The target was an ASCH domain-containing protein from Vibrio cholerae.

Target sequence: DLLLRGEKRASCSLEYWYSQKGELMPQVGHLQVVTNWDGKPICIIEITSVSKCQYNQVSEDFAASEGEGDKSLAWWQEAHRNFFSRECHELGIEFREDMLLVLEHFKVVYH

Starting minibinder sequence: QRRINARIVSVRPRPDAEGGGEDPPAAYYFLVTVVVEDPSEEIDYELLLEQFADEILRRIEAVRRRWLAAQ

The two are predicted to dock like this:
């Protein structure tokens, strides 16, 4: 819903995946199929920018661009602390607030 | 049958805002990154979804299984 209404224009992920686990770094022009939990496609987005930023230095503007929750930085921080802590636990590492993130902006190209 | 010269390079779960990172398994969505090897032509997105439907499901199932095992 947020994606289709244009409210969600950004996303982020732990840089650790790309530097340490061998996943391909997101690049401008990459397509991403967005699916629900069951794997049903919702839409396709195209990455329009990629940057890096420490978790604890993410801006209010970026949090608003992710468009989730009440679009506040505080909400963004709580949600992502929880999510990244779970990912770190699965990876066998400790979440730190200075961990590097990859930040992406995108546009919907198909729905 | 026409095919798109492309490959899936990653599958990532993302927290769903509606699920909010709750104690019970939160709702998640997935981002499946596809790299098109020949980007010179306009991409047929419907064909891309049809072409990769089975691989997308298979990859998502594997990620879900790891998530459930980590509970």
């Amino acid at each position: 819903d947020l994606l289709l209404r244009g409210e969600k224009r950004a996303s982020c992920s732990l840089e650790y995946w790309y530097s340490q686990k061998g996943e391909l770094m997101p690049q401008v022009g990459h397509l991403q199929v967005v699916t629900n939990w069951d794997g049903k496609p919702i839409c396709i987005i195209e990455i329009t920018s990629v940057s890096k930023c420490q978790y604890n230095q993410v801006s209010e503007d970026f949090a608003a661009s992710e468009g989730e929750g009440d679009k506040s930085l505080a909400w963004w921080q709580e949600a992502h602390r929880n999510f990244f802590s779970r990912e770190c636990h699965e990876l066998g590492i400790e979440f730190r607030e200075d961990m590097l993130l990859v930040l992406e902006h995108f546009k919907v190209v198909y729905h | 049958q026409r095919r798109i010269n492309a490959r899936i390079v990653s599958v990532r779960p993302r927290p769903d805002a509606e699920g909010g990172g709750e104690d019970p398994p939160a709702a998640y969505y997935f981002l499946v990154t596809v790299v098109v090897e020949d980007p010179s032509e306009e991409i047929d997105y419907e064909l891309l979804l049809e072409q990769f439907a089975d691989e997308i499901l298979r990859r998502i199932e594997a990620v879900r299984r790891r998530w459930l095992a980590a509970q």

Nothing here was measured experimentally: all structures and binding effects are computational predictions.

## Variant 1: P25A+I60V

We began with binder loop residue P25, which had no steady contact, and I60, which rested on target T35 and G39 from the helix. The variant showed improved predicted binding and became the parent, our best design so far. A25 reached target W37, while V60 kept only G39. The added loop contact may have helped, though neither mutation was tested alone.

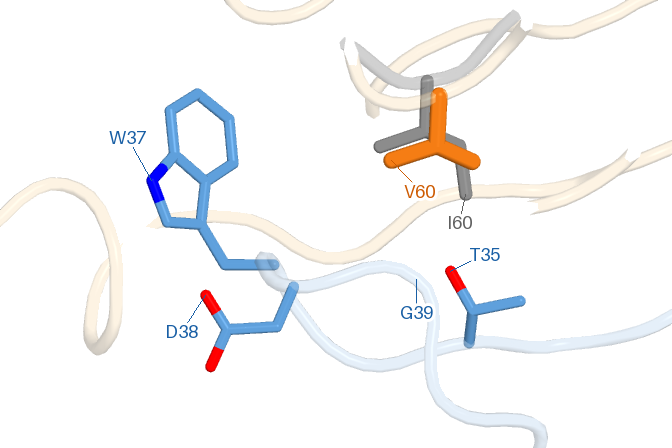
I60V near target T35, W37, D38 and G39, with the old side chain gray, the new one orange and target residues blue. In every panel, a dashed line is a polar contact in that particular model; the text goes by what most predictions agree on, which may be fewer bonds.

## Variant 2: R12Y+E18P+L49M

Binder R12, on the first strand, touched target W17 and formed salt bridges with E23 and E87. Loop residue E18 paired with target R5, and helical L49 nestled among target V33, P41, I44 and Y110. Binding-wise, the variant was predicted to be impaired. M49 kept those neighbors and added target C43, but Y12 and P18 only grazed the target, so the lost charge pairs were plausible culprits.

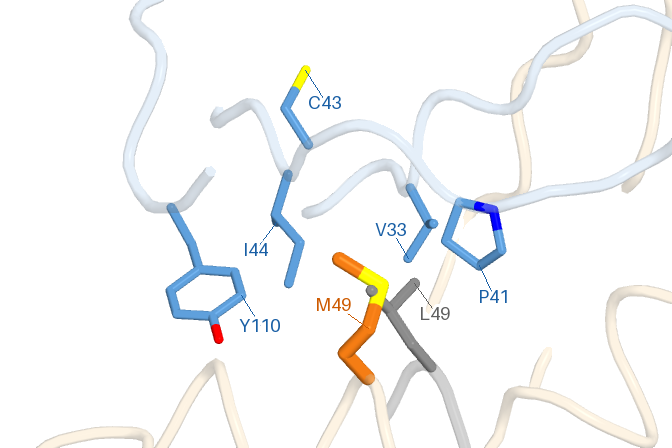
L49M among target V33, P41, C43, I44 and Y110.

## Variant 3: R12S+Y45R+E46R

Besides R12, this changed two binder helix residues: Y45, lying against target L31, I44, V109 and Y110, and E46, which brushed Y110. The variant was predicted to bind more loosely. S12 lost steady contact, and R45 gave up target L31 while pairing with the target's own E46. That salt bridge perhaps could not replace an aromatic ring on a hydrophobic patch.

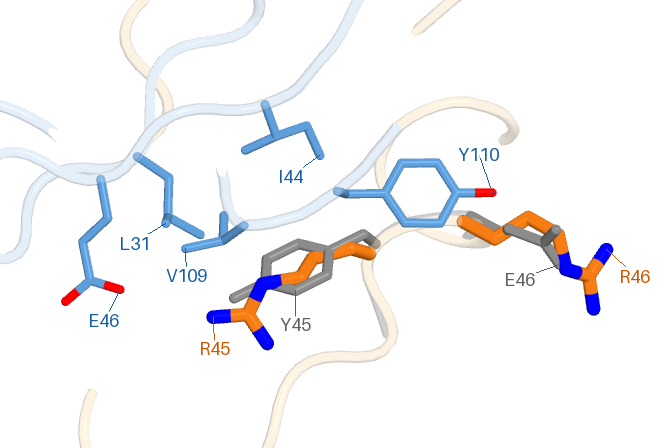
Y45R+E46R beside target L31, I44, E46, V109 and Y110.

## Variant 4: R14A+Y28F+R66M

Binder R14, on the first strand, hydrogen-bonded to target S11 and the C12 backbone. Y28, on the second, touched target W37 and F83, and helical R66 paired with target E90. Versus the parent, predicted binding was worse. F28 kept both aromatic partners, whereas A14 and M66 barely reached the target, pointing toward the arginines' lost polar contacts.

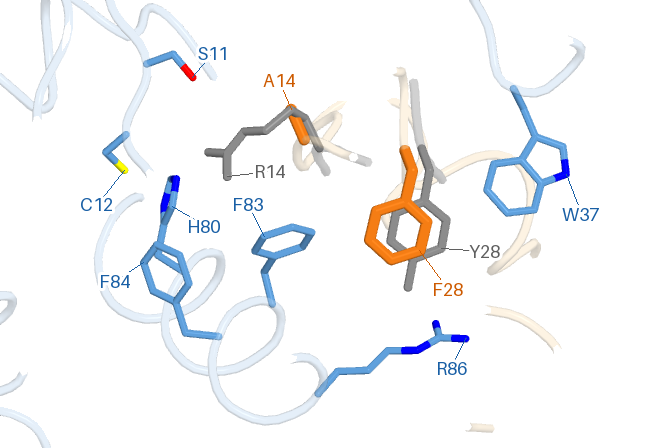
Y28F+R14A near target S11, C12, W37 and F83.

## Variant 5: R12Q+A17G+Y29N

Binder R12 changed again, along with loop residue A17, which touched target E68 and W75, and strand residue Y29, which lay against target V34. The variant bound better in the model and became the parent. Q12 traded salt bridges for a hydrogen bond to target Y18, N29 added target T35, and G17 kept only glancing contacts. Binder R14 also gained a salt bridge to target E104. The new polar contacts may have outweighed the losses, but no single mutation could be credited.

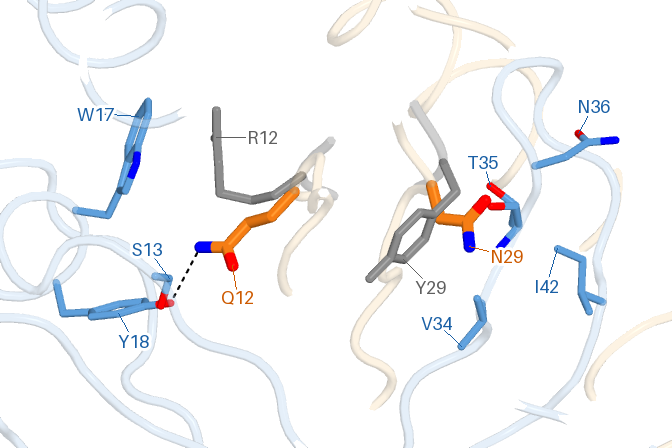
Y29N+R12Q near target W17, Y18, V34 and T35.

## Variant 6: I4V+G21E+E22S

None of these binder loop residues had a steady partner on the target. The variant showed essentially unchanged predicted binding, and the parent stayed. The replacements made no steady contacts either, which probably explained the tolerance.

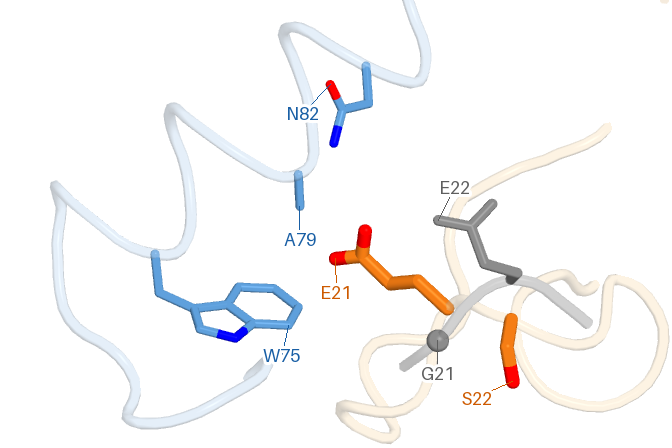
G21E+E22S with target W75, A79 and N82.

## Variant 7: R14E+L48E+L49I

Binder R14 engaged target S11, C12 and E104. On the helix, L48 skimmed target L31 and I44, and L49 occupied its hydrophobic patch. Binding was computed to be impaired. E14 kept a hydrogen bond to S11 and paired with target K8, but sat near the target's negative E66 and E68. I49 lost target V33, and E48 brought charge beside nonpolar residues. Repulsion and poorer packing could both have contributed.

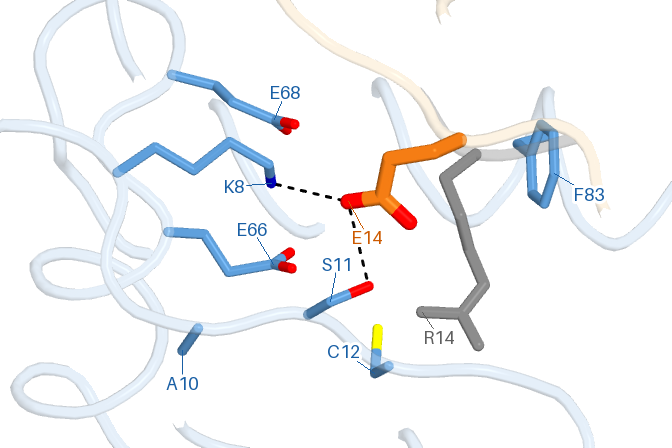
R14E near target K8, S11, E66 and E68.

## Variant 8: T33I+L57F

Binder T33, on the second strand, touched target H30 and hydrogen-bonded to Q32, while helical L57 covered target G39. The model had this variant binding more loosely. I33, lacking a hydroxyl, lost the hydrogen bond as well as H30, and F57 merely brushed target D38. Both larger side chains apparently fitted less well.

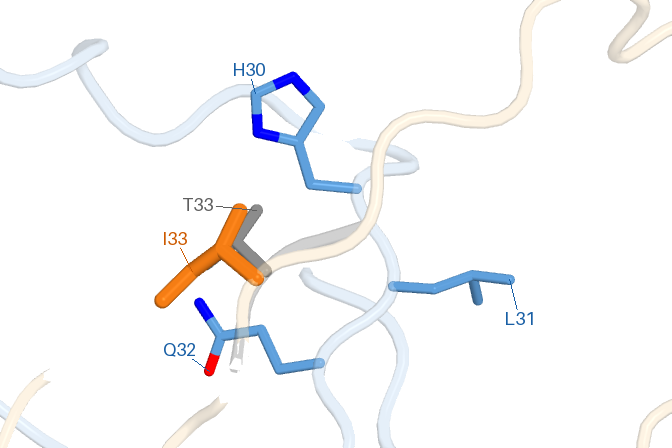
T33I beside target H30, L31 and Q32.

## Variant 9: P13A+E18L+L57V

Binder P13, on the first strand, touched target F83, and L57 covered G39. Binder E18 paired with target R5 and hydrogen-bonded to the L2 backbone, despite the like charge of D1 nearby. Against the parent, the variant was predicted to bind worse. L18 moved to target W75, A79, H80 and F83, while A13 lost contact and V57 scarcely reached G39. Binder Q12 and R14 lost their bonds to target Y18 and S11, suggesting that the new hydrophobic contacts came at a price.

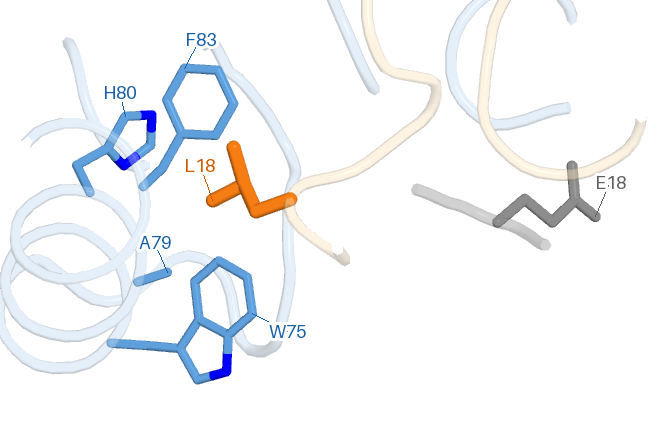
E18L near target W75, A79, H80 and F83, with the old binder laid onto the new pose.

## Variant 10: Q12T+E18L+Y45F

Here binder E18 changed alongside Q12, the partner of target Y18, and Y45 on the hydrophobic patch. The variant was expected to bind less well. F45 retained all the tyrosine's neighbors, but T12 made no steady contact and L18 touched only target A79. The lost polar contacts at 12 and 18 seemed the likelier cause.

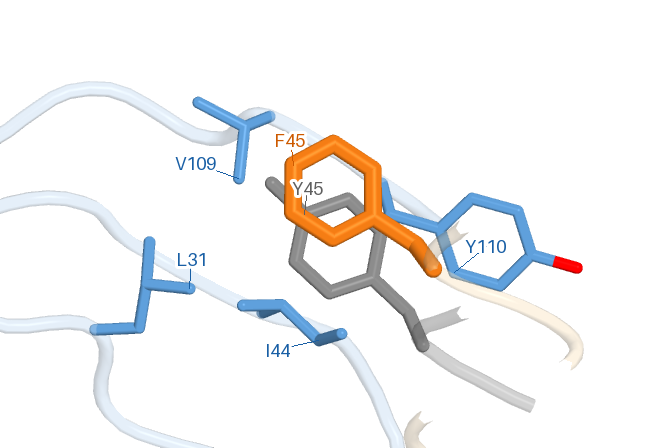
Y45F against target L31, I44, V109 and Y110.

## Variant 11: P13R+G21E+I43V

Binder P13 touched target F83. In the loops, G21 was free and I43 touched target L31. Predicted binding was about the same, so the parent stayed. R13 reached target W37 and F83, E21 paired with target R86, and V43 kept L31. However, binder A25 lost W37, and Y28 exchanged W37 and F83 for other partners, so gains and losses may have cancelled.

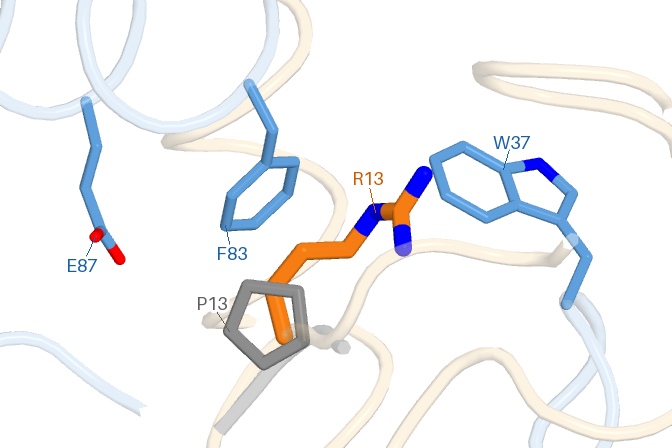
P13R near target W37, F83 and E87.

## Variant 12: Q12M+E18R+A25T

Binder Q12 bonded to target Y18, E18 engaged target L2 and R5, and A25 touched target W37. Binding-wise, the prediction was for impairment. M12 lay against target W17, Y18 and E23 without the hydrogen bond, and T25 kept W37. R18 had no steady partner, plausibly because a positive charge was unsuited to target R5.

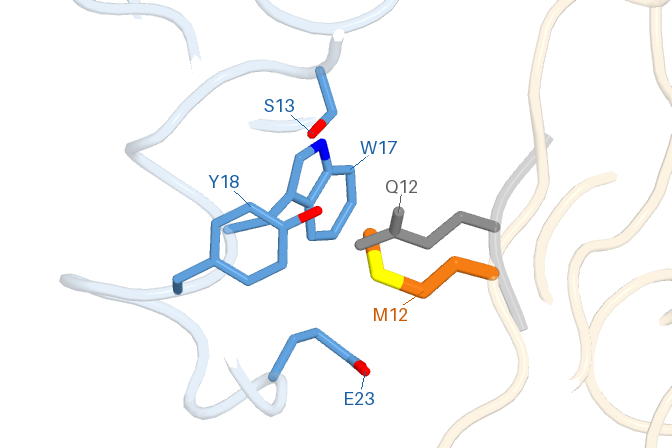
Q12M near target W17, Y18 and E23.

## Variant 13: V32M+T33V+R64L

Binder V32 paired backbone to backbone with target V33, beside binder T33 and its bond to target Q32. Helical R64 lay against target W37 and hydrogen-bonded to its backbone. This variant was predicted to bind far more loosely. It could not be placed reliably, so there were no contacts to explain the result. By chemistry alone, the side chains at 33 and 64 could no longer hydrogen-bond.

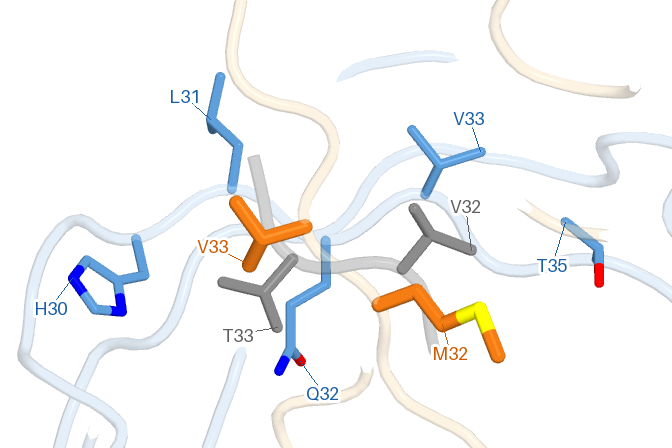
V32M+T33V near target H30, Q32, V33 and T35, with the variant laid onto the earlier design's pose.

## Variant 14: D16N+V32I+E46R

Binder loop residue D16 sat near the like-charged target D1, V32 paired with target V33, and E46 touched target Y110. Versus the parent, predicted binding was about equal, and nothing was carried forward. N16 removed a like charge, and R46 only brushed Y110. I32 kept the backbone pairing and contacted target V33 and T35, as one might expect of another strand-favoring, beta-branched residue.

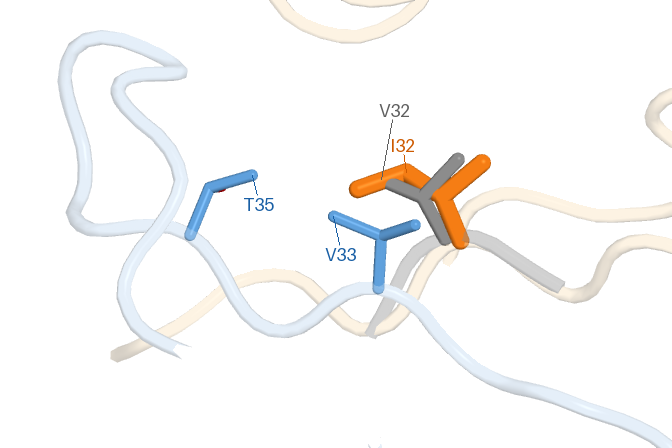
V32I beside target V33 and T35.

## Variant 15: Q12R+E18D+R64K

Binder Q12 bonded to target Y18, E18 to the L2 backbone, and R64 to the W37 backbone. The variant bound about as well in the model, and the parent stayed. R12 paired with target E87, and D18 still touched L2, though without the hydrogen bond or the R5 salt bridge. K64 preserved the W37 bond and added a salt bridge to target D38. Similar chemistry and compensating contacts probably made these swaps tolerable.

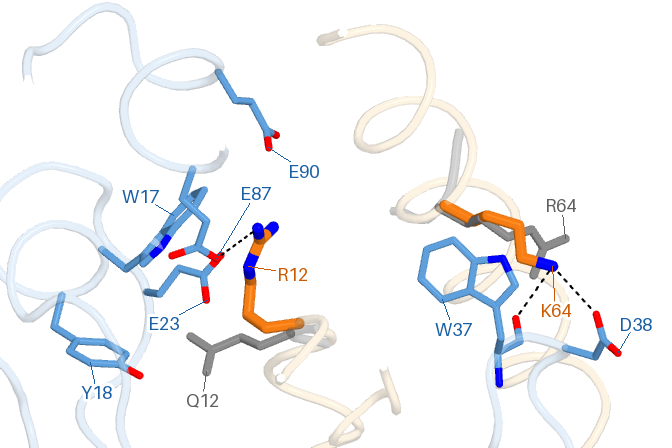
Q12R+R64K near target Y18, W37, D38 and E87.

## Variant 16: P13R+D16T+V36L

Binder P13 touched target F83, D16 sat near target D1, and strand residue V36 grazed target L31. The variant showed improved predicted binding and became the parent. R13 touched target W37 and paired with E90, which also gained hydrogen bonds from binder W67 and Q71. T16 shed the like charge, and L36 had no steady contact. Since P13R and a neutral residue 16 had each appeared without a gain, the benefit may have depended on the combination.

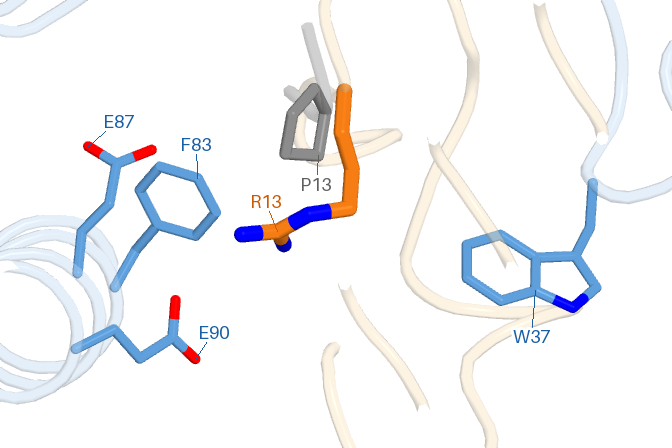
P13R near target W37, F83, E87 and E90.

## What the predictions favored

Variant 16 was the overall best, with a confidently modelled interface and far better predicted binding than the start. It carried R12Q+P13R+D16T+A17G+P25A+Y29N+V36L+I60V.

Final sequence: QRRINARIVSVQRRPTGEGGGEDPAAAYNFLVTVVLEDPSEEIDYELLLEQFADEILRRVEAVRRRWLAAQ

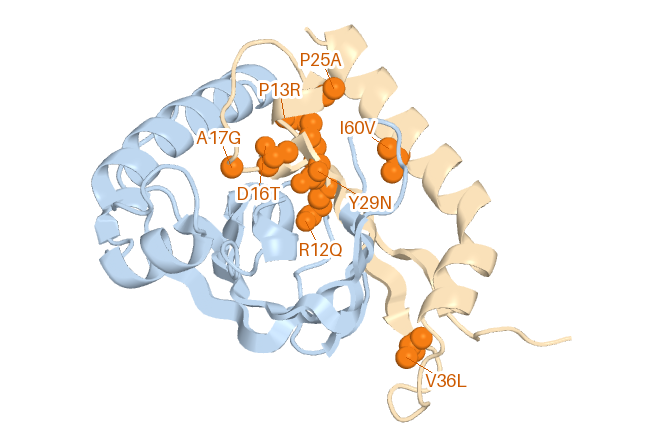
The final complex, with the target pale blue, the binder pale orange and side chains that differ from the start as orange spheres.

Mutations always came in groups, so these preferences are inferences. The predictions favored a binder strand whose F30, V32 and V34 paired with the backbone of target T35, V33 and L31, with valine or isoleucine at 32 and threonine at 33. On the helix, they favored an aromatic residue at 45 and leucine at 49 for the patch around target I44 and Y110, and leucine at 57 over target G39. Target W37 was surrounded by binder residues including A25, Y28, F30 and W67, with arginine or lysine at 64 bonding to its backbone.

Among the binder's polar positions, they favored glutamine or arginine at 12, arginine at 13 near target E90, arginine at 14 for target S11 and E104, and an acidic residue at 18. They argued against reversing the charge at 14 or 18, placing charge on the hydrophobic patch, and swapping the hydrogen-bonding side chains at 12, 14, 33 or 64 for nonpolar ones.